A binder for this site had to settle on a surface built mostly of loops, where charged side chains of both signs lie among aromatic ones. Covering such a surface strips water from polar groups, a cost that must be repaid by new partners or by nonpolar packing. The target was a DUF2911 domain-containing protein from Bacteroidota, possibly a single domain of it, and the binder was a 69-residue minibinder. All structures and effects on binding were computed, and none was measured.

Target sequence: MKKNIFLALLMMVIAFGANAQKFRGLDKSPRDIAYFPDHFAHDRKDGEKALVKVSYSRPFLNGREIFGKKEPYGKVWRLGADESTEIKFYEDATFGGKKVKAGTYSMFTIPNEKEWTIILSTDVDYWGAFKYKEANDVLRIVAYVNKVETPIENFSIVFEKGASDRQAKMHIGWDKTTVLIPISF

Starting binder sequence: GLLSRAQKEAYQAELEALRQAGDLAAFRRVMLQMVAEDGYNADLVHEDDFENAFGSASEFDRFMRNMMR

The two are predicted to dock like this:
Amino acid sequence: MKKNIFLALLMMVIAFGANAQKFRGLDKSPRDIAYFPDHFAHDRKDGEKALVKVSYSRPFLNGREIFGKKEPYGKVWRLGADESTEIKFYEDATFGGKKVKAGTYSMFTIPNEKEWTIILSTDVDYWGAFKYKEANDVLRIVAYVNKVETPIENFSIVFEKGASDRQAKMHIGWDKTTVLIPISF
Amino acid sequence: GLLSRAQKEAYQAELEALRQAGDLAAFRRVMLQMVAEDGYNADLVHEDDFENAFGSASEFDRFMRNMMR
Repeated sequence: MKKNIFLALLMMVIAFGANAQKFRGLDKSPRDIAYFPDHFAHDRKDGEKALVKVSYSRPFLNGREIFGKKEPYGKVWRLGADESTEIKFYEDATFGGKKVKAGTYSMFTIPNEKEWTIILSTDVDYWGAFKYKEANDVLRIVAYVNKVETPIENFSIVFEKGASDRQAKMHIGWDKTTVLIPISF
Repeated sequence: GLLSRAQKEAYQAELEALRQAGDLAAFRRVMLQMVAEDGYNADLVHEDDFENAFGSASEFDRFMRNMMR
């Protein structure tokens, strides 16, 4: 077979091979995980267990005003984008001063200018907030707003160690707004 | 939800056509109607839900898969 015919057939085979499984592109708001203790993500010891895990999507600010604008005050918000934000307690805990059993919960908020109501719900695996039902709330706590000077570009959740290895400070931030929720085990 | 599979498929086709036509206002109205008729709280659909599903085929597919459940 002439070299030109062989190269044409090879290119045809390559073109047909490109009809393999199509993979989805990246989400506009990347999904991320935060742990307490924070090192658990990359430096866990053999047999070590986390105390808390949060799975959430991280929308961008993109020059917008968020709270009181794109996320209205007084309305339930999913604490992220797309799929619900989910928090797992590996042990029974105190969350913002209220007891919670070990397990996985959806986390929502009702943002207001000076305070957020943080809601834990037994309903998991949601997309968006529109399937939220108050009847499924496990608890509600109040977290007070702190303002920062530099906007936080991506919605962010991070755990900081409190007074001991069994006490965490959960920081939630986006735009110029942060809240803090103490957690103990 | 309350909608049949056939009704959800009709909404999916209508929403896809509105995406292709670039008609965000109609897309928003029809999405809210679908959510409410399926028995959920349309008041809790956020602006980013509309914008993401309207502007991205993958985000639209994710929204529709959730509504089809």

Each candidate was made from, and compared with, the best design up to that point, called the reference. The starting binder was the first reference. It could not be placed reliably on the target, so its residues had no assignable contacts.

The first candidate carried N41I, which replaced an amide in a binder loop with a branched hydrocarbon. It was predicted to bind worse than the reference. Its placement was also uncertain, leaving no contacts to explain the decline.

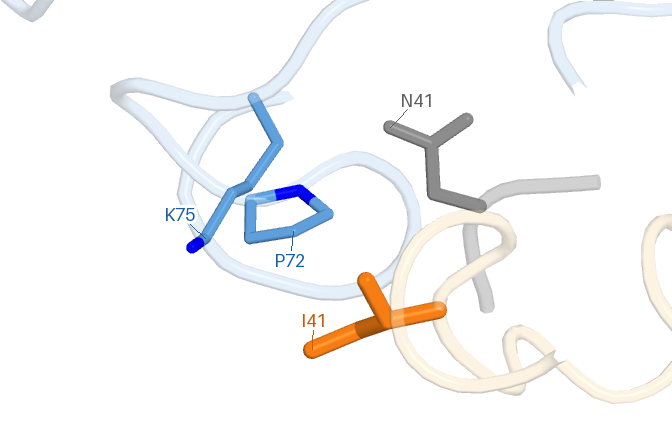
Binder change N41I near target P72 and K75, with the old binder overlaid on the new pose; in the close-ups the old side chain is gray, the new one orange and target residues blue. Each close-up shows one of several predicted models, with close polar atoms joined by dashes; the discussion ignores those that don't recur across predictions.

D43S and L44F altered the same loop, and were combined with E47Y in helix 3. The modelled interface deteriorated. Trading two acids and a leucine for a serine and two aromatic rings yielded no dependable binding mode, and the three effects could not be separated.

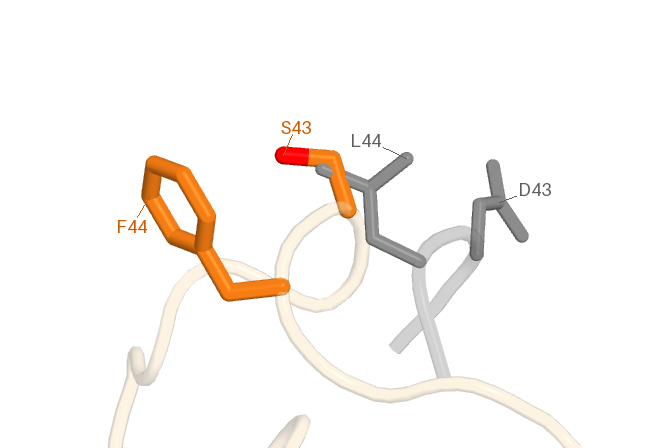
Binder changes L44F and D43S, with the old binder overlaid on the new pose and no target residue near enough to draw.

D49Y exchanged a short carboxylate in helix 3 for a bulky phenol. This change was predicted to destabilize the complex. The binder's position remained unresolved, so no particular interaction could be blamed.

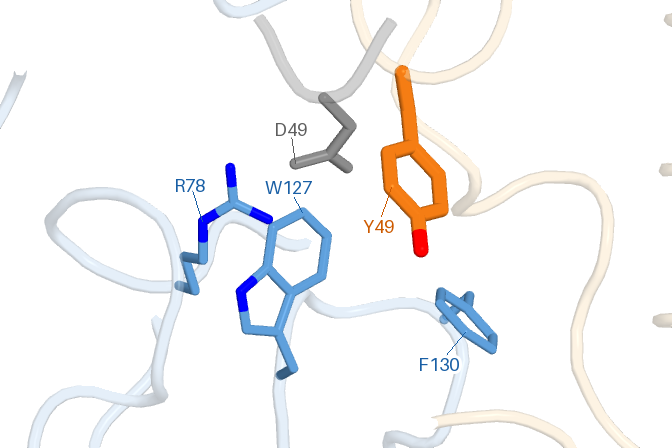
Binder change D49Y with target R78, W127 and F130.

Another candidate joined V35L in helix 2 to E59Y and N66Y in helix 4, enlarging all three side chains. Predicted binding was worse. The added nonpolar and aromatic surface did not settle the binder into a defined site.

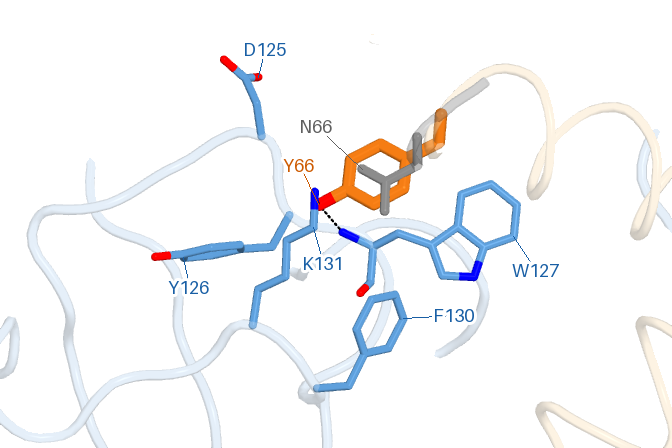
Binder change N66Y with target D125, Y126, W127, F130 and K131.

D49G removed the helix 3 side chain altogether, while R65Y replaced a positive charge in helix 4 with a ring. The modelled interface deteriorated, again without a trustworthy arrangement. Glycine tends to weaken helices, although that was only one possible cause.

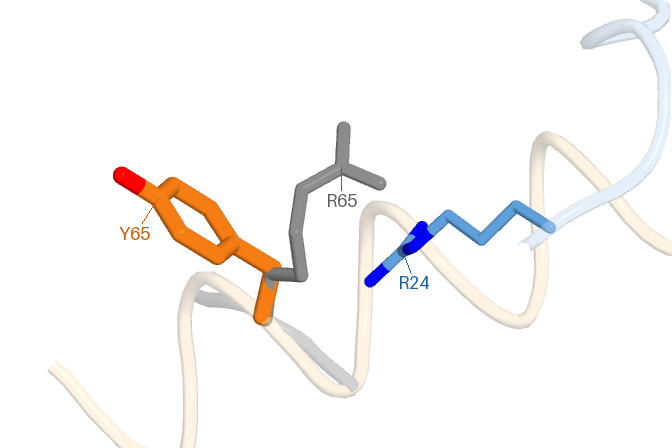
Binder change R65Y near target R24, with the old binder overlaid on the new pose.

D49Q put a neutral amide at position 49, alongside F63I in helix 4. The pair was predicted to bind worse, and its contacts could not be established. Tyrosine, glycine and glutamine had now all accompanied declines at this position, though only tyrosine had been tested alone.

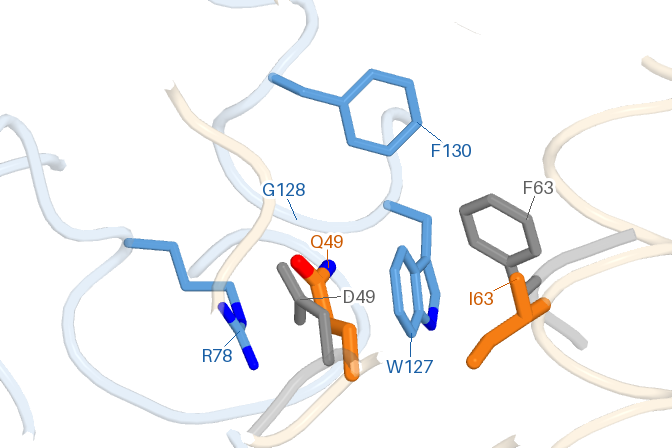
Binder changes D49Q and F63I with target R78, W127, G128 and F130.

H46D, in the loop before helix 3, was combined with S58D and E59S in helix 4. None of the old residues had a known partner. The modelled interface improved greatly, and this candidate became the reference. The binder now had a defined position, in which D46 formed a salt bridge with target K70 despite lying near target E71. Binder D58 packed against target R24 and paired with its charge, with target D27 close by. S59 only grazed target D27, D82 and W127. The new carboxylates plausibly anchored the binder at two separate basic spots, and removing E59 may have eased repulsion from the target's acids. No candidate isolated these contributions, and all three changes were carried forward.

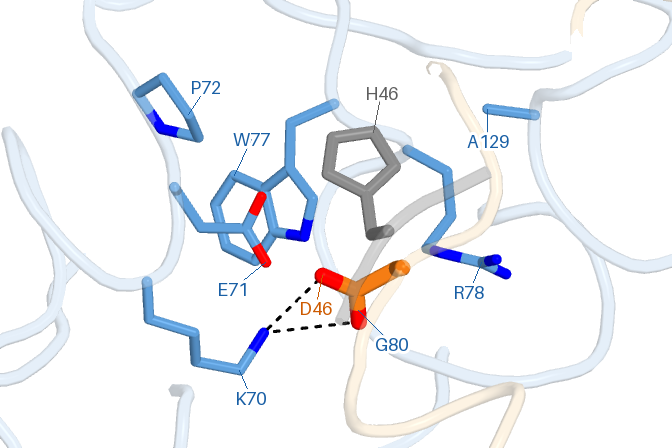
Binder change H46D with surrounding target residues, including K70, E71, W77 and R78.

N66D converted an amide in helix 4 to a carboxylate of nearly the same shape. The asparagine had rested against target Y126, W127 and K131, with one hydrogen bond to the W127 backbone and another from its own backbone to K131. The change was predicted to stabilize the complex and was kept. D66 preserved both hydrogen bonds and the packing on W127, and added a salt bridge with K131. The likely benefit was a complementary charge gained with little disturbance to the fit.

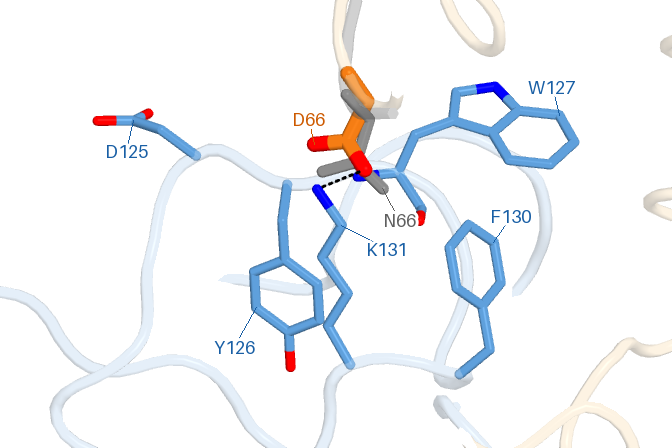
Binder change N66D with target D125, Y126, W127, F130 and K131.

N52F in helix 3 was paired with M67E in helix 4. Binder N52 had hydrogen-bonded to target S29 and D82 and lain against D82, while M67 had covered part of target F130. This candidate was predicted to bind far worse. F52 turned to target W127, and E67 formed a salt bridge with target K131. Binder D46 and D49 found new contacts, but D48 lost its bridge to target R64, D49 its bond to the target D82 backbone, and M31 its contact with W127. The new interactions apparently could not replace a polar anchor and a nonpolar contact, although either change might have dominated.

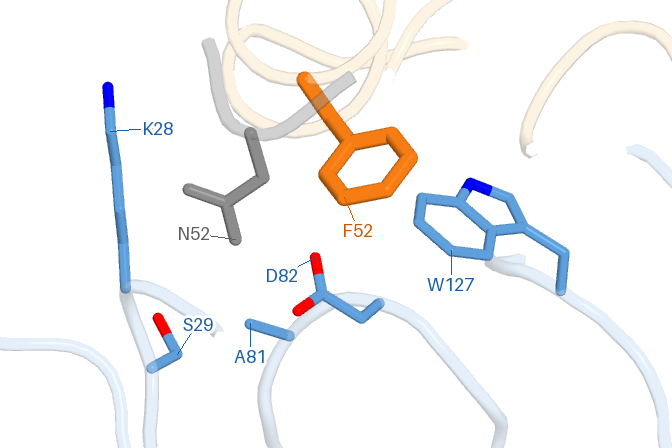
Binder change N52F with target K28, S29, A81, D82 and W127.

D48E, D66Q and R69V were then made together. Binder D48 had bridged target R64 and K70 and packed on P59 and K70. D66 had held target W127 and K131, and R69 had hydrogen-bonded to the backbone of target D125. The modelled interface deteriorated sharply. The longer E48 retained R64 and touched target A81, but lost K70 and P59. Q66 still lay against W127 and K131, without the hydrogen bonds or the salt bridge, and V69 merely brushed K131. Each change gave up a polar interaction, so the damage may have been shared. Even the conservative step from aspartate to glutamate appeared to misplace a charge.

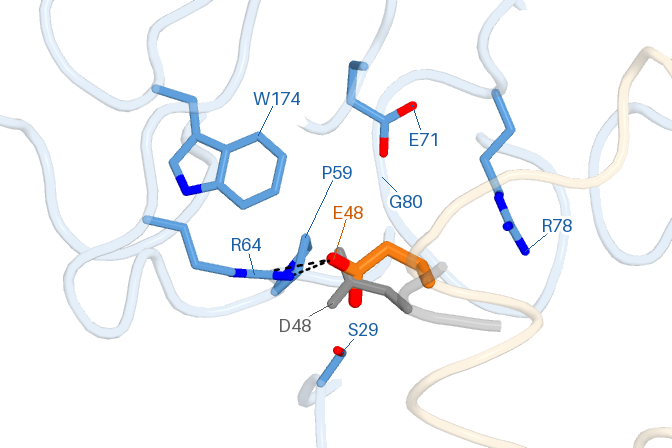
Binder change D48E with surrounding target residues, including P59, R64, E71 and R78.

M31F replaced a flexible helix 2 side chain, which had leaned on target W127, with a rigid aromatic one. The modelled interface improved, and the change entered the reference. F31 had no persistent target contact in this candidate, so the contacts did not explain the gain. Firmer packing within the binder was one possibility.

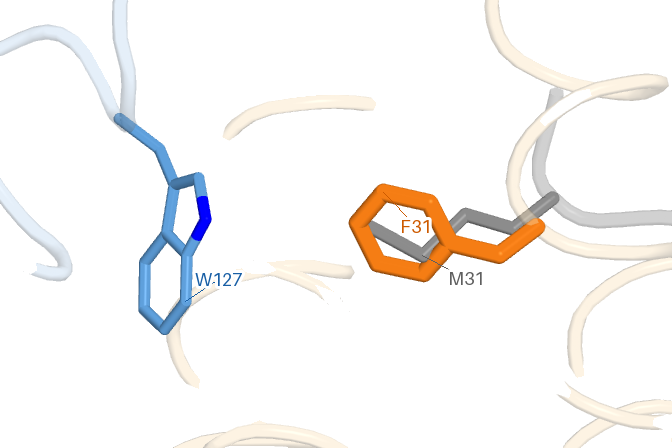
Binder change M31F with target W127.

F50I shrank a helix 3 residue that had made no lasting contact with the target. It was predicted to destabilize the complex. I50 also stayed clear of the target, but binder D61 lost a salt bridge with target R24, and D58 gained a hydrogen bond to the backbone of target G25. The effect was presumably indirect, perhaps because the phenylalanine had helped hold the binder's helices in place.

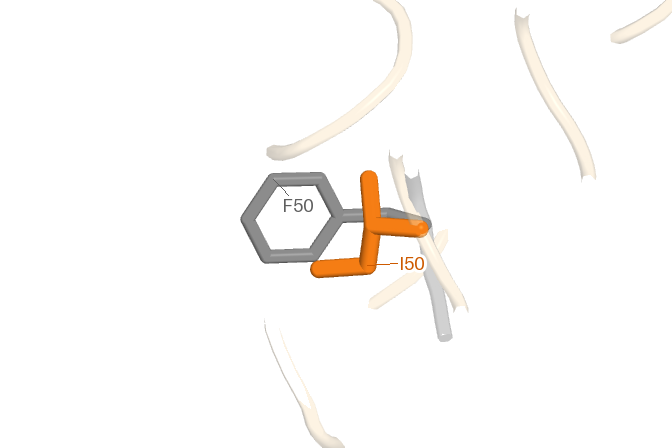
Binder change F50I, with no target residue near enough to draw.

N52Y, made alone, put a phenol in place of the amide that hydrogen-bonded to target S29 and D82. Predicted binding was much worse. Like the earlier phenylalanine, Y52 lay against target W127 and made neither bond. Binder D46 also lost a hydrogen bond to target W77, and R62 pressed against the like-charged target R24. Both aromatic variants suggested that this spot needed a compact polar side chain, for which a ring could not substitute even with a hydroxyl.

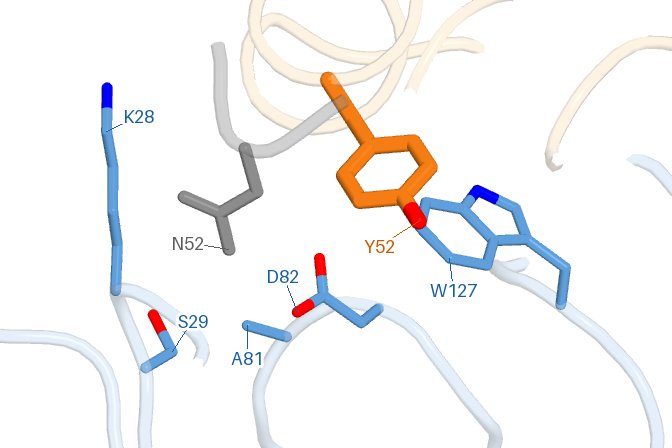
Binder change N52Y with target K28, S29, A81, D82 and W127.

Q12R in helix 1 was combined with E51M in helix 3. The glutamine had no stable target contact, and the glutamate only skimmed target K28. The candidate was predicted to bind better and replaced the reference. Neither new side chain engaged the target consistently. Binder L44 lost contact with target V76, while the shifts at D58 and D61 matched those seen with F50I, whose outcome was the opposite. The contacts therefore gave no explanation, and neither change could be credited alone.

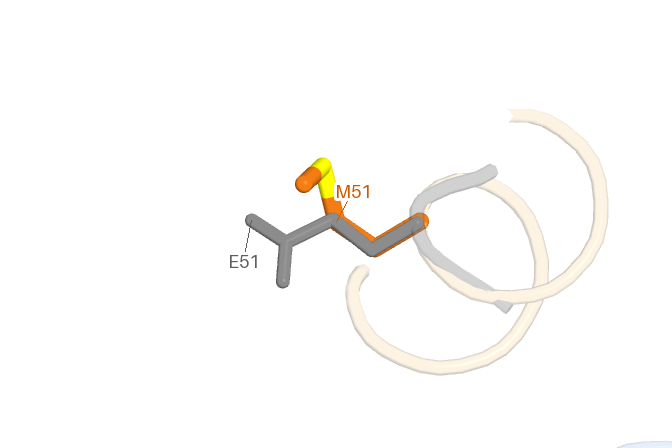
Binder change E51M, with no target residue near enough to draw.

E47N and D66Y each removed a negative charge. Binder E47 had packed against target K70, and D66 had touched target Y126 and W127 while bonding to W127 and K131. The pair was predicted to destabilize the complex severely, and the binder could no longer be positioned with confidence. Losing acids beside two target lysines was a plausible cause, as was the bulk of tyrosine at a site that had accommodated asparagine and aspartate.

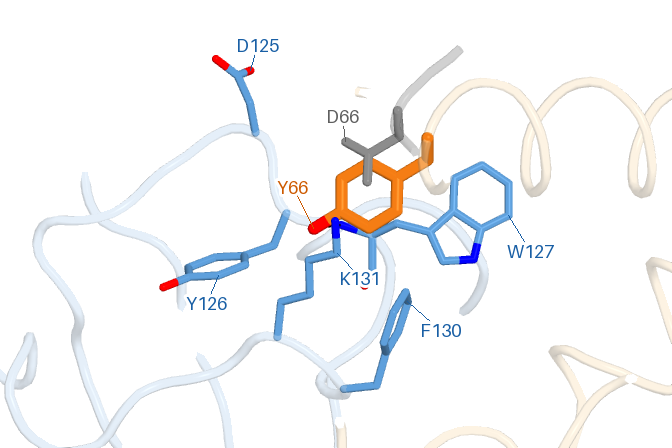
Binder change D66Y with target D125, Y126, W127, F130 and K131.

Y40Q, R62K and R69H formed another candidate. Binder Y40 had packed on target F130 and K131, R62 had made salt bridges with target D27, D82 and E83, and R69 had bonded to the target D125 backbone. The modelled interface deteriorated by a wide margin. Q40 kept both neighbors, but K62 lost D82, and H69 only lightly touched K131. Binder N41 gained contacts with target F130 and Y132, while D43 and L44 let go of target K75. Arginine's broad guanidinium group probably served three acids better than lysine's single amine could, although the other two changes may have mattered as much.

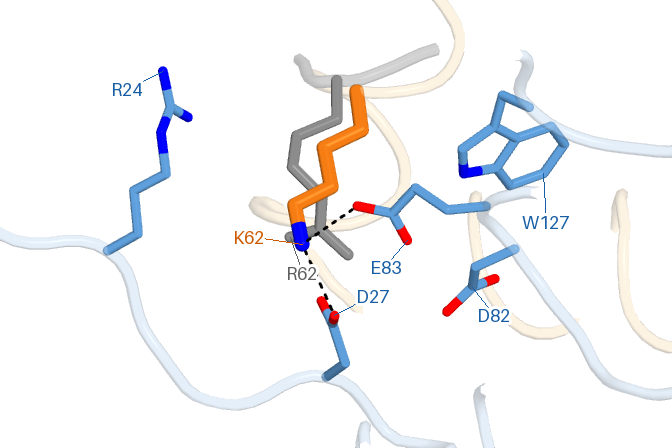
Binder change R62K with target R24, D27, D82, E83 and W127.

The best design overall was the reference established by Q12R and E51M, which also carried M31F, H46D, S58D, E59S and N66D. It was predicted to bind far better than the starting binder, with a confidently modelled interface.

Final binder sequence: GLLSRAQKEAYRAELEALRQAGDLAAFRRVFLQMVAEDGYNADLVDEDDFMNAFGSADSFDRFMRDMMR

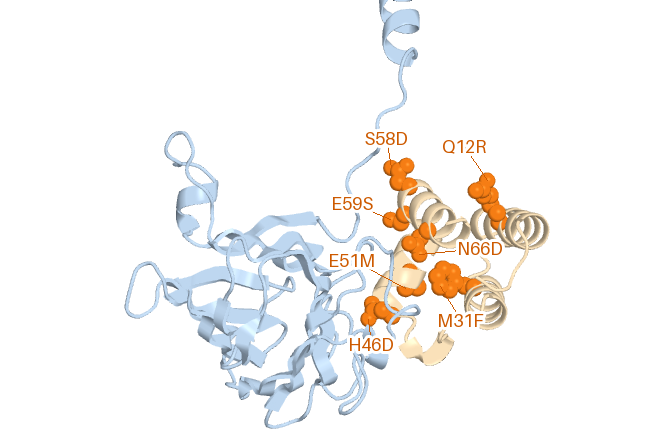
The whole final complex, with the target in pale blue, the binder in pale orange and side chains that differ from the start as orange spheres.

The predictions favored short acids facing the target's basic residues. Binder D46 and D48 paired with target K70, D48 also with R64, D49 with R78, and D66 with K131, while E47 lay against K70. D58 finally packed on target R24 and bonded to the G25 backbone. The target's acidic region was best met by binder R62, spanning D27, D82 and E83, and by the small amide N52, bonding to S29 and D82. Binder R69 reached the target D125 backbone. Nonpolar contact centered on target W127 and F130, with binder F31 and A53 on the former, V35, Y40, V45 and M67 on the latter, and F63 on both. The clearest things to avoid were an aromatic ring at binder position 52 and replacing F50 with isoleucine. With less certainty, because the changes came in groups, the predictions also disfavored lengthening D48, putting glutamine or tyrosine at 66, placing a charge at 67, and giving up the arginines at 62 and 69.